A phenylalanine stands on a helix of the target, a plasmid stabilization protein from Geobacteraceae, with acidic residues to one side and a hydrophobic patch to the other. The binder facing it is a nanobody. All structures and binding effects described here come from computation rather than experiment.

Target sequence: MNIRFLEPAQNELDDAFDWYEMEQSGLGHRFLAEIQSALKRITVFPDSCSVIAPGLRRCMTRKFPYILVYGVERDTVIVVAVAHMHRRPRYWQGR

Starting nanobody: QVQLQESGGGLVQAGGSLRLSCAASGNTDNLGLMGWYRQAPGKEREFVAAIRRSGKALYADSVKGRFTISRDNAKNTVYLQMNSLKPEDTAVYYCASLLFGYWGQGTQVTVSS

A model of the two together, with the target as the first chain:
């Protein structure tokens, strides 16, 4: 399956990477590894994560307080948000 | 699929400069974070610098102030300007798409003392 990020989701990922890497060298890369692992699970098993709305699912990272919100269109996973758990619920609606 | 091709490596004396280039081709619409890594013989690959599509950059402490990462989104090309080179900078330098794990073949940089 192909993977595509909406621009706001890409910005959230990049912001998280920058924040973690500035906190400690290597920590941003560990965060990216967790995101990569979550994306791999989604592409192998696209229906395995919890449904949160029609056509949208969420997948939790295991070692970081982040959620991937995504939908599937044909052969593409579309990442709608890379959300910190402290963000307002469903703040990404309208994307 | 994305292909990354590095160029610009070579032999340079300590205190010198090199500019590396990384040309991306294929499906480049969703590259996102791009970066440079390096690997010296017998050592683990280490992070050098990363750059967003916006041009915002992040550097490893060991290169901050000496190296500058930049990108030309119209050319799908990322650059690494390396100044004040030290023998410790000797390594194979790799371009990468950080999230998706696309890697170039690497370009050798050798800094003689």
């Amino acid at each position: 399956m192909n993977i595509r990020f909406l621009e706001p989701a890409q910005n959230e990922l990049d912001d998280a990477f920058d924040w973690y890497e500035m906190e400690q060298s290597g920590l941003g890369h560990r965060f990216l590894a967790e995101i990569q692992s979550a994306l791999k699970r989604i592409t192998v098993f696209p229906d395995s994560c919890s449904v949160i709305a029609p056509g949208l699912r969420r997948c939790m990272t295991r070692k970081f307080p982040y959620i991937l919100v995504y939908g599937v269109e044909r052969d593409t996973v579309i990442v709608v948000a890379v959300a910190h758990m402290h963000r307002r619920p469903r703040y990404w609606q309208g994307r | 699929q994305v292909q990354l091709q590095e160029s610009g490596g070579g032999l340079v004396q300590a205190g010198g400069s090199l500019r590396l280039s990384c040309a991306a081709s294929g499906n480049t619409d969703n590259l996102g974070l791009m970066g440079w890594y390096r690997q010296a013989p017998g050592k683990e690959r280490e992070f050098v610098a990363a750059i967003r599509r916006s041009g915002k950059a992040l550097y490893a402490d060991s290169v901050k102030g000496r190296f500058t990462i930049s990108r030309d989104n119209a050319k799908n090309t990322v650059y690494l300007q390396m100044n004040s080179l030290k023998p410790e900078d000797t390594a194979v330098y790799y371009c990468a798409s950080l999230l998706f794990g696309y890697w170039g073949q690497g370009t050798q940089v050798t800094v003689s003392s």

Numbering is sequential along each chain and follows no antibody scheme. The target's phenylalanine, F17, meets binder L33 in CDR1, L58 in CDR2 and L98 in CDR3. Binder R52 and K56 face the acidic residues, L99 and F100 cover the hydrophobic patch, and framework residues Y37 and F47 rest against target H29.

Trial 1 is N30->L/L99->V. Binder N30 hydrogen-bonds to the backbone of target I3, while L99 lies among target F5, L13, I35 and L39, its backbone bonded to Q36. Predicted binding holds steady, and the starting design stays. L30 only grazes target I3, and V99 keeps just F5 and L13. New contacts, from binder D29 to target R4 and binder R52 to the backbone of target D14, may offset these losses.

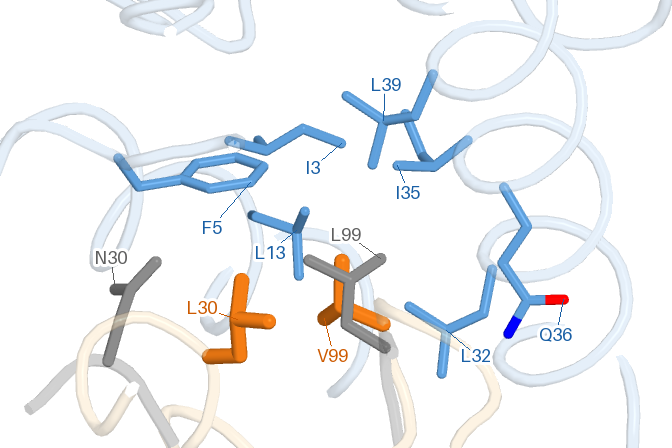
N30->L/L99->V, with old side chains gray, new ones orange and target residues, including I3, F5 and L13, blue. The close-ups each come from a single predicted structure, whose polar contacts are dashed; only those that persist from model to model count as bonds in the text.

Trial 2, L98->Q, replaces a leucine that rests against target F17 and L32. The prediction is a worse binder. Glutamine makes only glancing contact with target H29, L32 and Q36. Its amide probably suits this nonpolar surface poorly, since it gives up water without finding a hydrogen-bond partner.

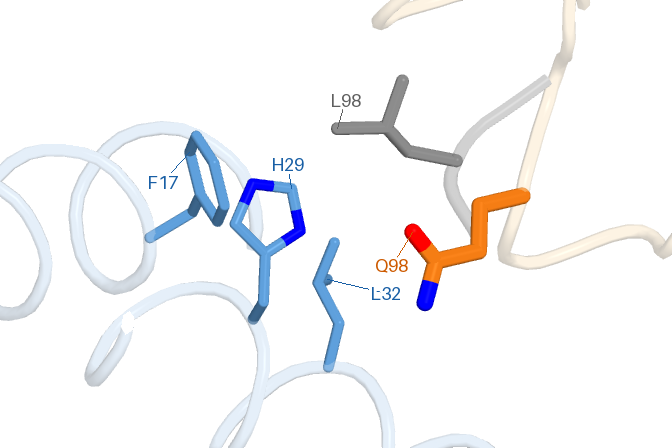
L98->Q beside target F17, H29 and L32.

Trial 3 is L33->N/L58->K. Binder L33 touches target D14 and F17, and binder L58 touches target F17 and E21. The variant is dropped, as it is predicted to bind far worse. No reliable bound arrangement emerges. Stripping two hydrophobic neighbours from target F17 is a plausible cause, though their shares cannot be separated.

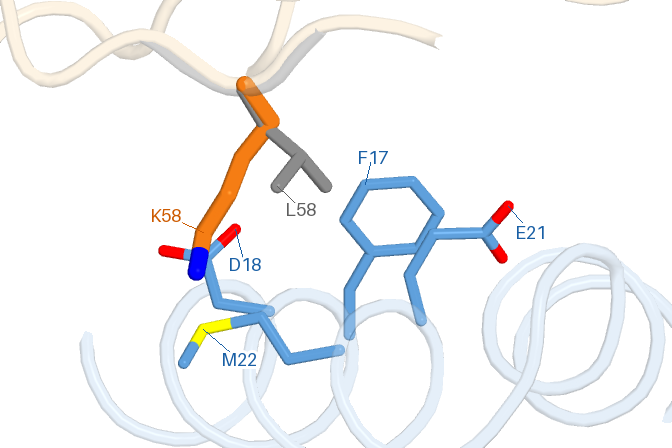
L58->K, laid onto the earlier design's pose, near target F17, D18, E21 and M22.

Trial 4, L33->R/L98->Q, changes the leucine beside target D14 and F17 and the one beside target F17 and L32. In modelled binding, the pair is inferior to the best design so far. Its placement on the target is uncertain. Because L98->Q is unfavorable alone, the result says little about the arginine.

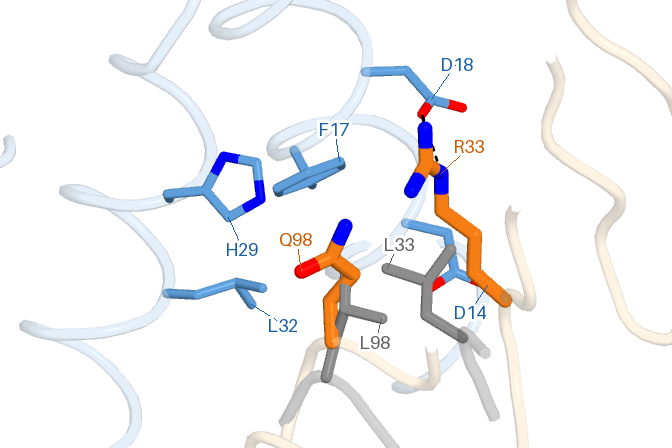
L33->R/L98->Q with target D14, F17, D18, H29 and L32.

Trial 5 is R52->E/K56->H. Binder R52 lies along target D14 and D15 and forms salt bridges with D15 and D18; binder K56 also pairs with D18. Predicted binding deteriorates sharply, and the complex cannot be modelled with confidence. The likely reason is electrostatic: two positive charges are largely lost, and a carboxylate would now face a cluster of aspartates.

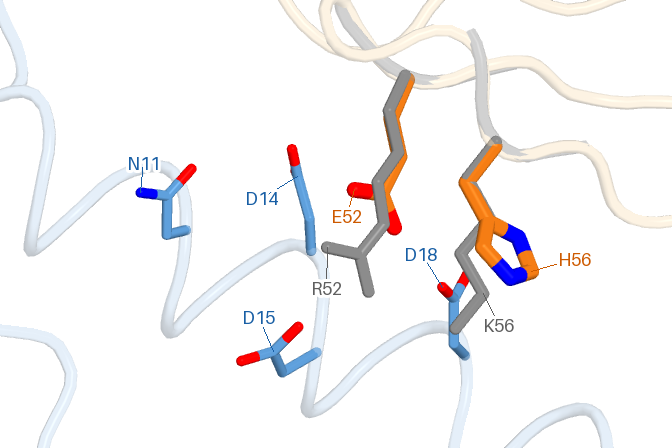
R52->E/K56->H, laid onto the earlier design's pose, near target D14, D15 and D18.

Trial 6 is G32->L/F100->Y. Binder G32 brushes target Q10, and F100 leans on target I3 and F5. The computed result is a worse binder. The new leucine reaches target F5 and Q10, and the tyrosine keeps both of the old ring's partners, so the contacts do not explain the decline.

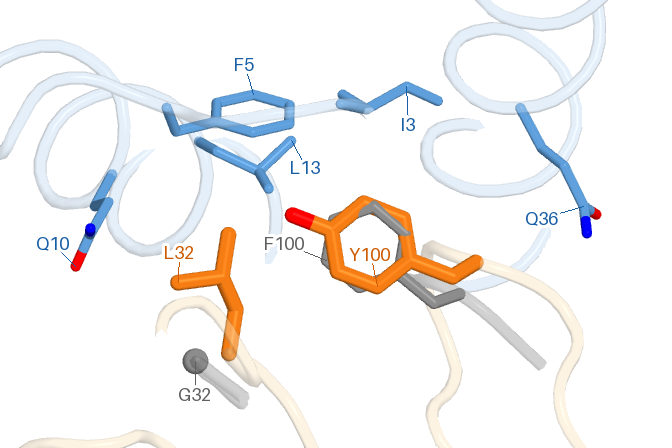
G32->L/F100->Y with target I3, F5 and Q10.

Trial 7 is L99->F/G101->E. Binder L99 occupies the patch formed by target F5, L13, I35 and L39, whereas G101 has no lasting contact. This variant is a keeper, predicted to bind better, and becomes the best design so far. F99 retains the leucine's partners and its backbone hydrogen bond to target Q36, and both new residues lie against Q36. The larger ring may fill the patch more completely, but this trial alone cannot divide the credit.

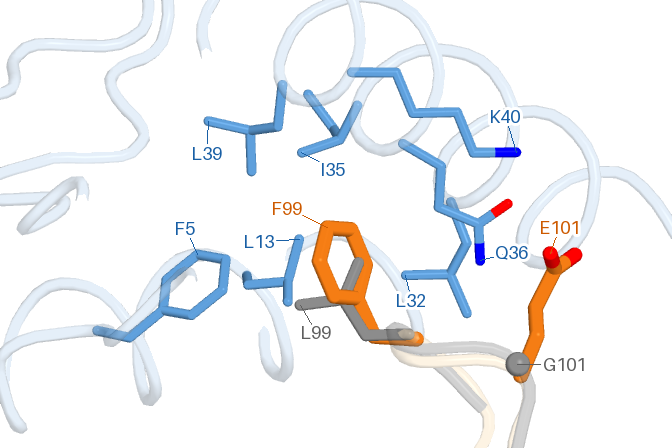
L99->F/G101->E among target F5, L13, I35, Q36 and L39.

Trial 8, R52->F/E101->Y, replaces the arginine paired with target D15 and D18 and the glutamate against target Q36. In expected binding, the variant is far inferior to the best design so far. It has no dependable placement. Phenylalanine offers the aspartates neither charge nor hydrogen bonds, which could account for the loss, although the bulky tyrosine may contribute.

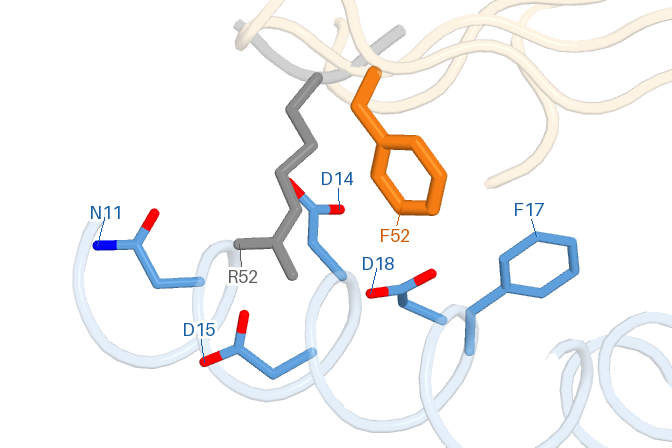
R52->F near target D14, D15, F17 and D18.

Trial 9 is L33->I/K56->M. In the best design so far, L33 sits against target F17 and K56 only just reaches target D18. Computed binding deteriorates greatly. Yet I33 touches target D14 and F17, and M56 still skims D18, so the contacts offer little explanation. Either the altered branching at 33 or the loss of charge near an acidic surface could matter.

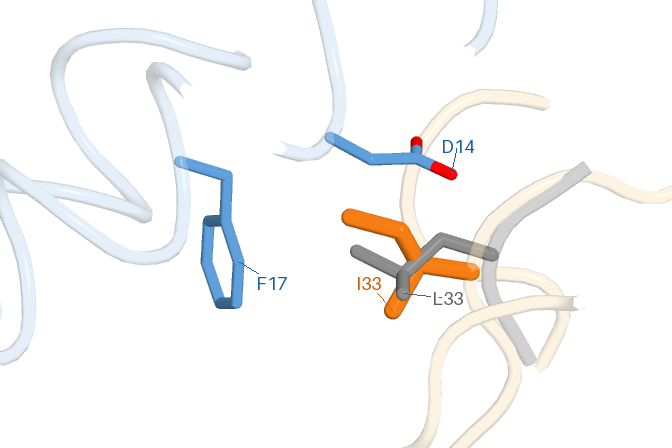
L33->I beside target D14 and F17.

Trial 10, L98->I, exchanges the leucine against target F17 and L32 for its isomer. The prediction is a far better binder, and I98 is carried forward. Isoleucine itself only brushes target L32 and Q36, but neighbouring binder F99 gains contact with target L32. Branching nearer the backbone may help the loop seat that ring. A replacement can thus be useful while making little contact of its own.

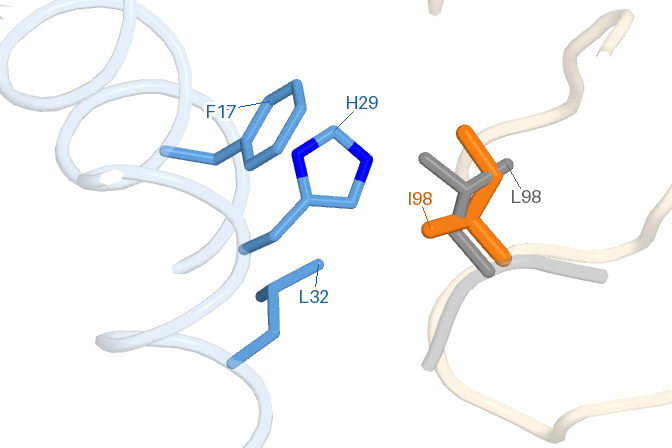
L98->I beside target F17, H29 and L32.

Trial 11, L58->V, shortens a side chain that now rests on target E21 and M22. The variant is dropped, with weaker binding predicted. Valine scarcely reaches target D18 and E21, and binder E101 loses its contact with target Q36. Position 58 seems to need leucine's length to meet the nonpolar parts of these target side chains.

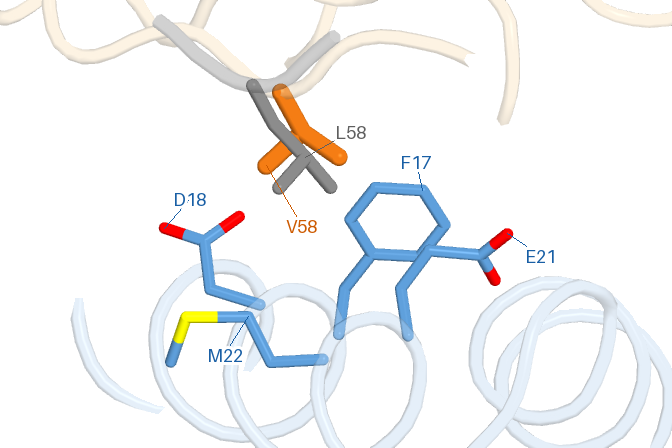
L58->V with target F17, D18, E21 and M22.

Trial 12 is L33->W/I98->V. Binder L33 contacts target F17, while I98 lightly touches target L32 and Q36. For predicted binding, the pair is far inferior to the best design so far. W33 hydrogen-bonds to target D14 and meets F17 and L32, and the V98 backbone bonds to target Q36. However, binder Y37 loses target H29, and binder R52 no longer lies against target D15. The large indole may shift the whole nanobody, gaining local contacts at the expense of others.

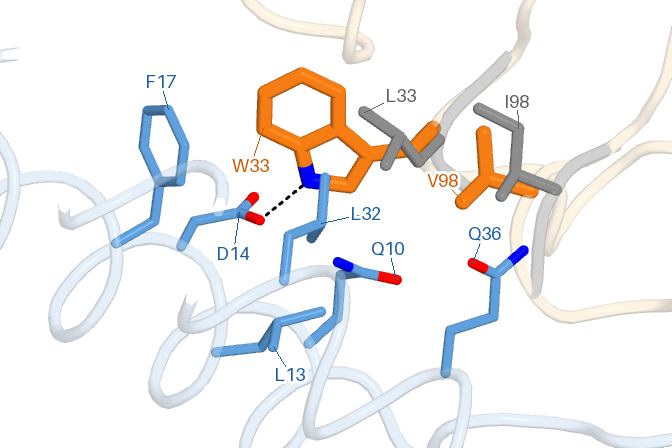
L33->W/I98->V, with the old binder laid onto the new pose, near target D14, F17, L32 and Q36.

Trial 13, L33->Y/F100->H, changes the residues touching target F17 and F5, respectively. Modelled binding deteriorates steeply. Y33 hydrogen-bonds to target D14 and meets L13 and L32 instead of F17, while H100 merely grazes target I3. Binder R52 trades its salt bridge with target D15 for one with D14, and binder Y37 no longer rests on target H29. A displaced interface and the lost contact with target F5 are both possible causes.

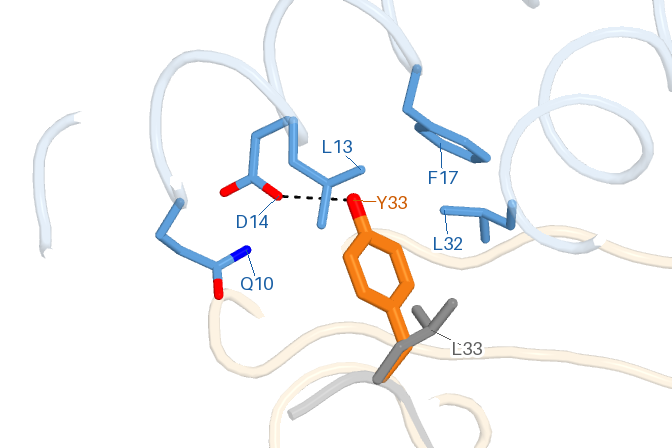
L33->Y, with the old binder laid onto the new pose, near target L13, D14, F17 and L32.

Trial 14, F99->Y, adds a hydroxyl to the ring surrounded by target F5, L13, L32, I35, Q36 and L39. The computed outcome is a far worse binder, with no trustworthy bound structure. The patch probably has neither room for the extra oxygen nor a suitably placed partner to compensate for burying it.

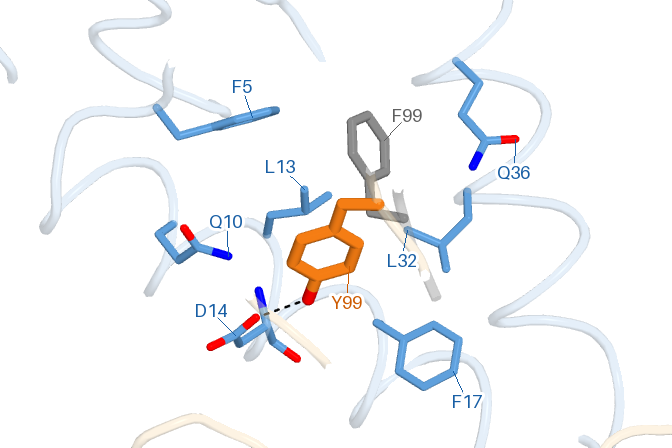
F99->Y with target F5, L13, F17, L32 and Q36.

Trial 15, F99->L, returns the residue in that same patch to its starting identity. The variant is dropped, as it is expected to bind far worse. Leucine keeps target F5, L13 and I35 and the backbone bond to Q36, but no longer presses against L32, Q36 or L39. This single replacement isolates the value of phenylalanine in the present loop, most likely its fuller coverage of the patch.

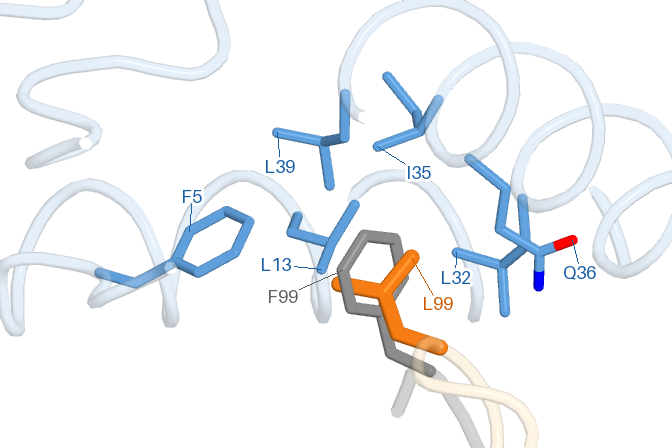
F99->L among target F5, L13, L32, I35, Q36 and L39.

Trial 16 is N30->L/R52->H. Binder N30 now skims target R4, F5 and Q10. Binder R52 lies along target D14 and D15, bonds to the D14 backbone and forms salt bridges with D15 and D18. In predicted binding, the variant is superior to the best design so far, and both replacements are kept. H52 retains the backbone bond, fits against target D14 and D18 and hydrogen-bonds to D18. L30 brushes target I3, and binder L33 regains target D14. Compact hydrogen bonding can apparently stand in for the salt bridges, though the gain belongs to the pair.

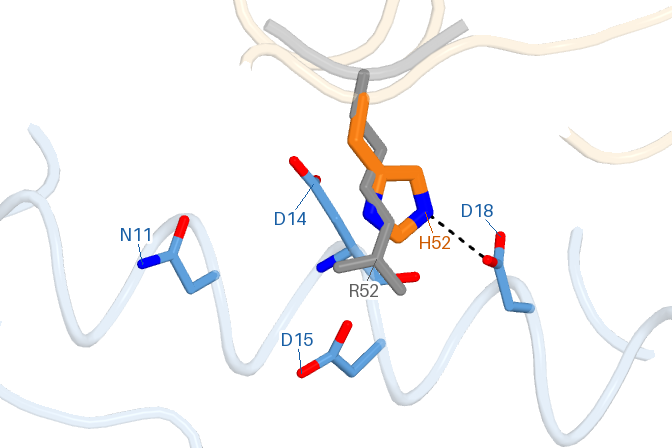
R52->H near target N11, D14, D15 and D18.

Trial 17 is L33->Y/F99->L. Binder L33 touches target D14 and F17, and F99 spans the hydrophobic patch. Predicted binding deteriorates severely, and no convincing complex emerges. The result agrees with the cost of F99->L alone; crowding by the tyrosine may add to it.

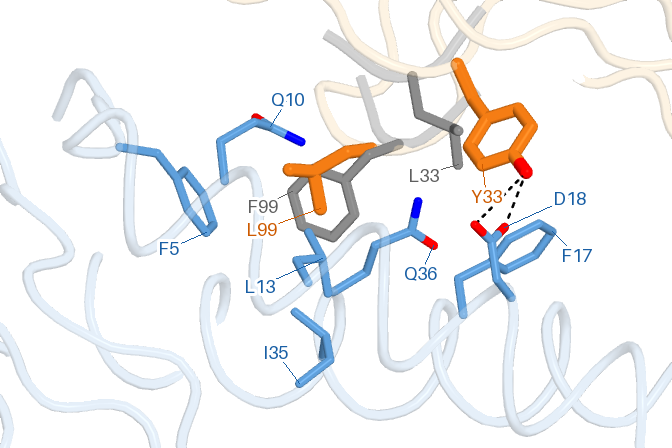
L33->Y/F99->L with target F5, L13, F17 and I35.

Trial 18, I98->Y/F99->L, replaces the isoleucine that brushes target L32 and Q36 together with the adjacent ring in the patch. The prediction is a far worse binder. Y98 lies against target F17 and L32, but L99 holds only target F5, L13 and I35, without the backbone bond to Q36. Binder L58 also loses target M22. A ring at 98 does not appear to make up for the one removed from 99.

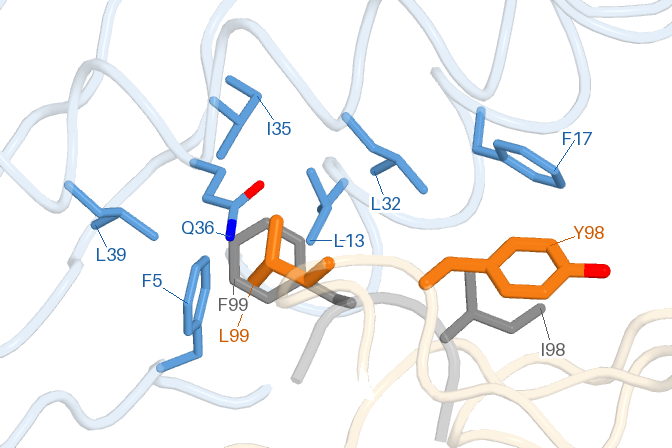
I98->Y/F99->L among target F5, L13, F17, L32 and I35.

The best design overall is that of trial 16, which carries N30->L/R52->H/L98->I/L99->F/G101->E. It is predicted to bind far better than the starting nanobody, and its interface is modelled with confidence.

Final sequence: QVQLQESGGGLVQAGGSLRLSCAASGNTDLLGLMGWYRQAPGKEREFVAAIHRSGKALYADSVKGRFTISRDNAKNTVYLQMNSLKPEDTAVYYCASIFFEYWGQGTQVTVSS

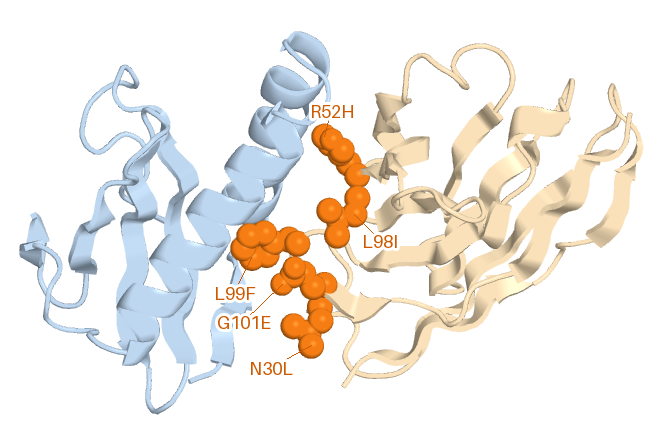
The whole final complex, with the target pale blue, the binder pale orange and side chains that differ from the start as orange spheres.

Against this target, the predictions favor a phenylalanine at binder position 99, set among target F5, L13, L32, I35 and L39 with its backbone bonded to Q36. Leucine seems to fill that space less well, and tyrosine is poorly tolerated. Beside it, binder position 98 does best with isoleucine, while polar glutamine is disfavored. The preferred loop also has F100 against target F5 and E101 against target Q36, although neither is tested alone.

Around target F17, the predictions favor leucines at binder positions 33 and 58, the latter long enough to reach target E21 and M22. Every variant with a polar, charged, aromatic or differently branched residue at 33 fares worse, always in company with a second replacement. Facing target D14 and D18, the favored binder has hydrogen-bond donors, H52 and K56, and variants with an acidic or purely hydrophobic residue at 52 do poorly. Binder Y37 and F47 are best left against target H29. Bulk added for the sake of more contact is to be avoided where it disturbs the rest of this arrangement.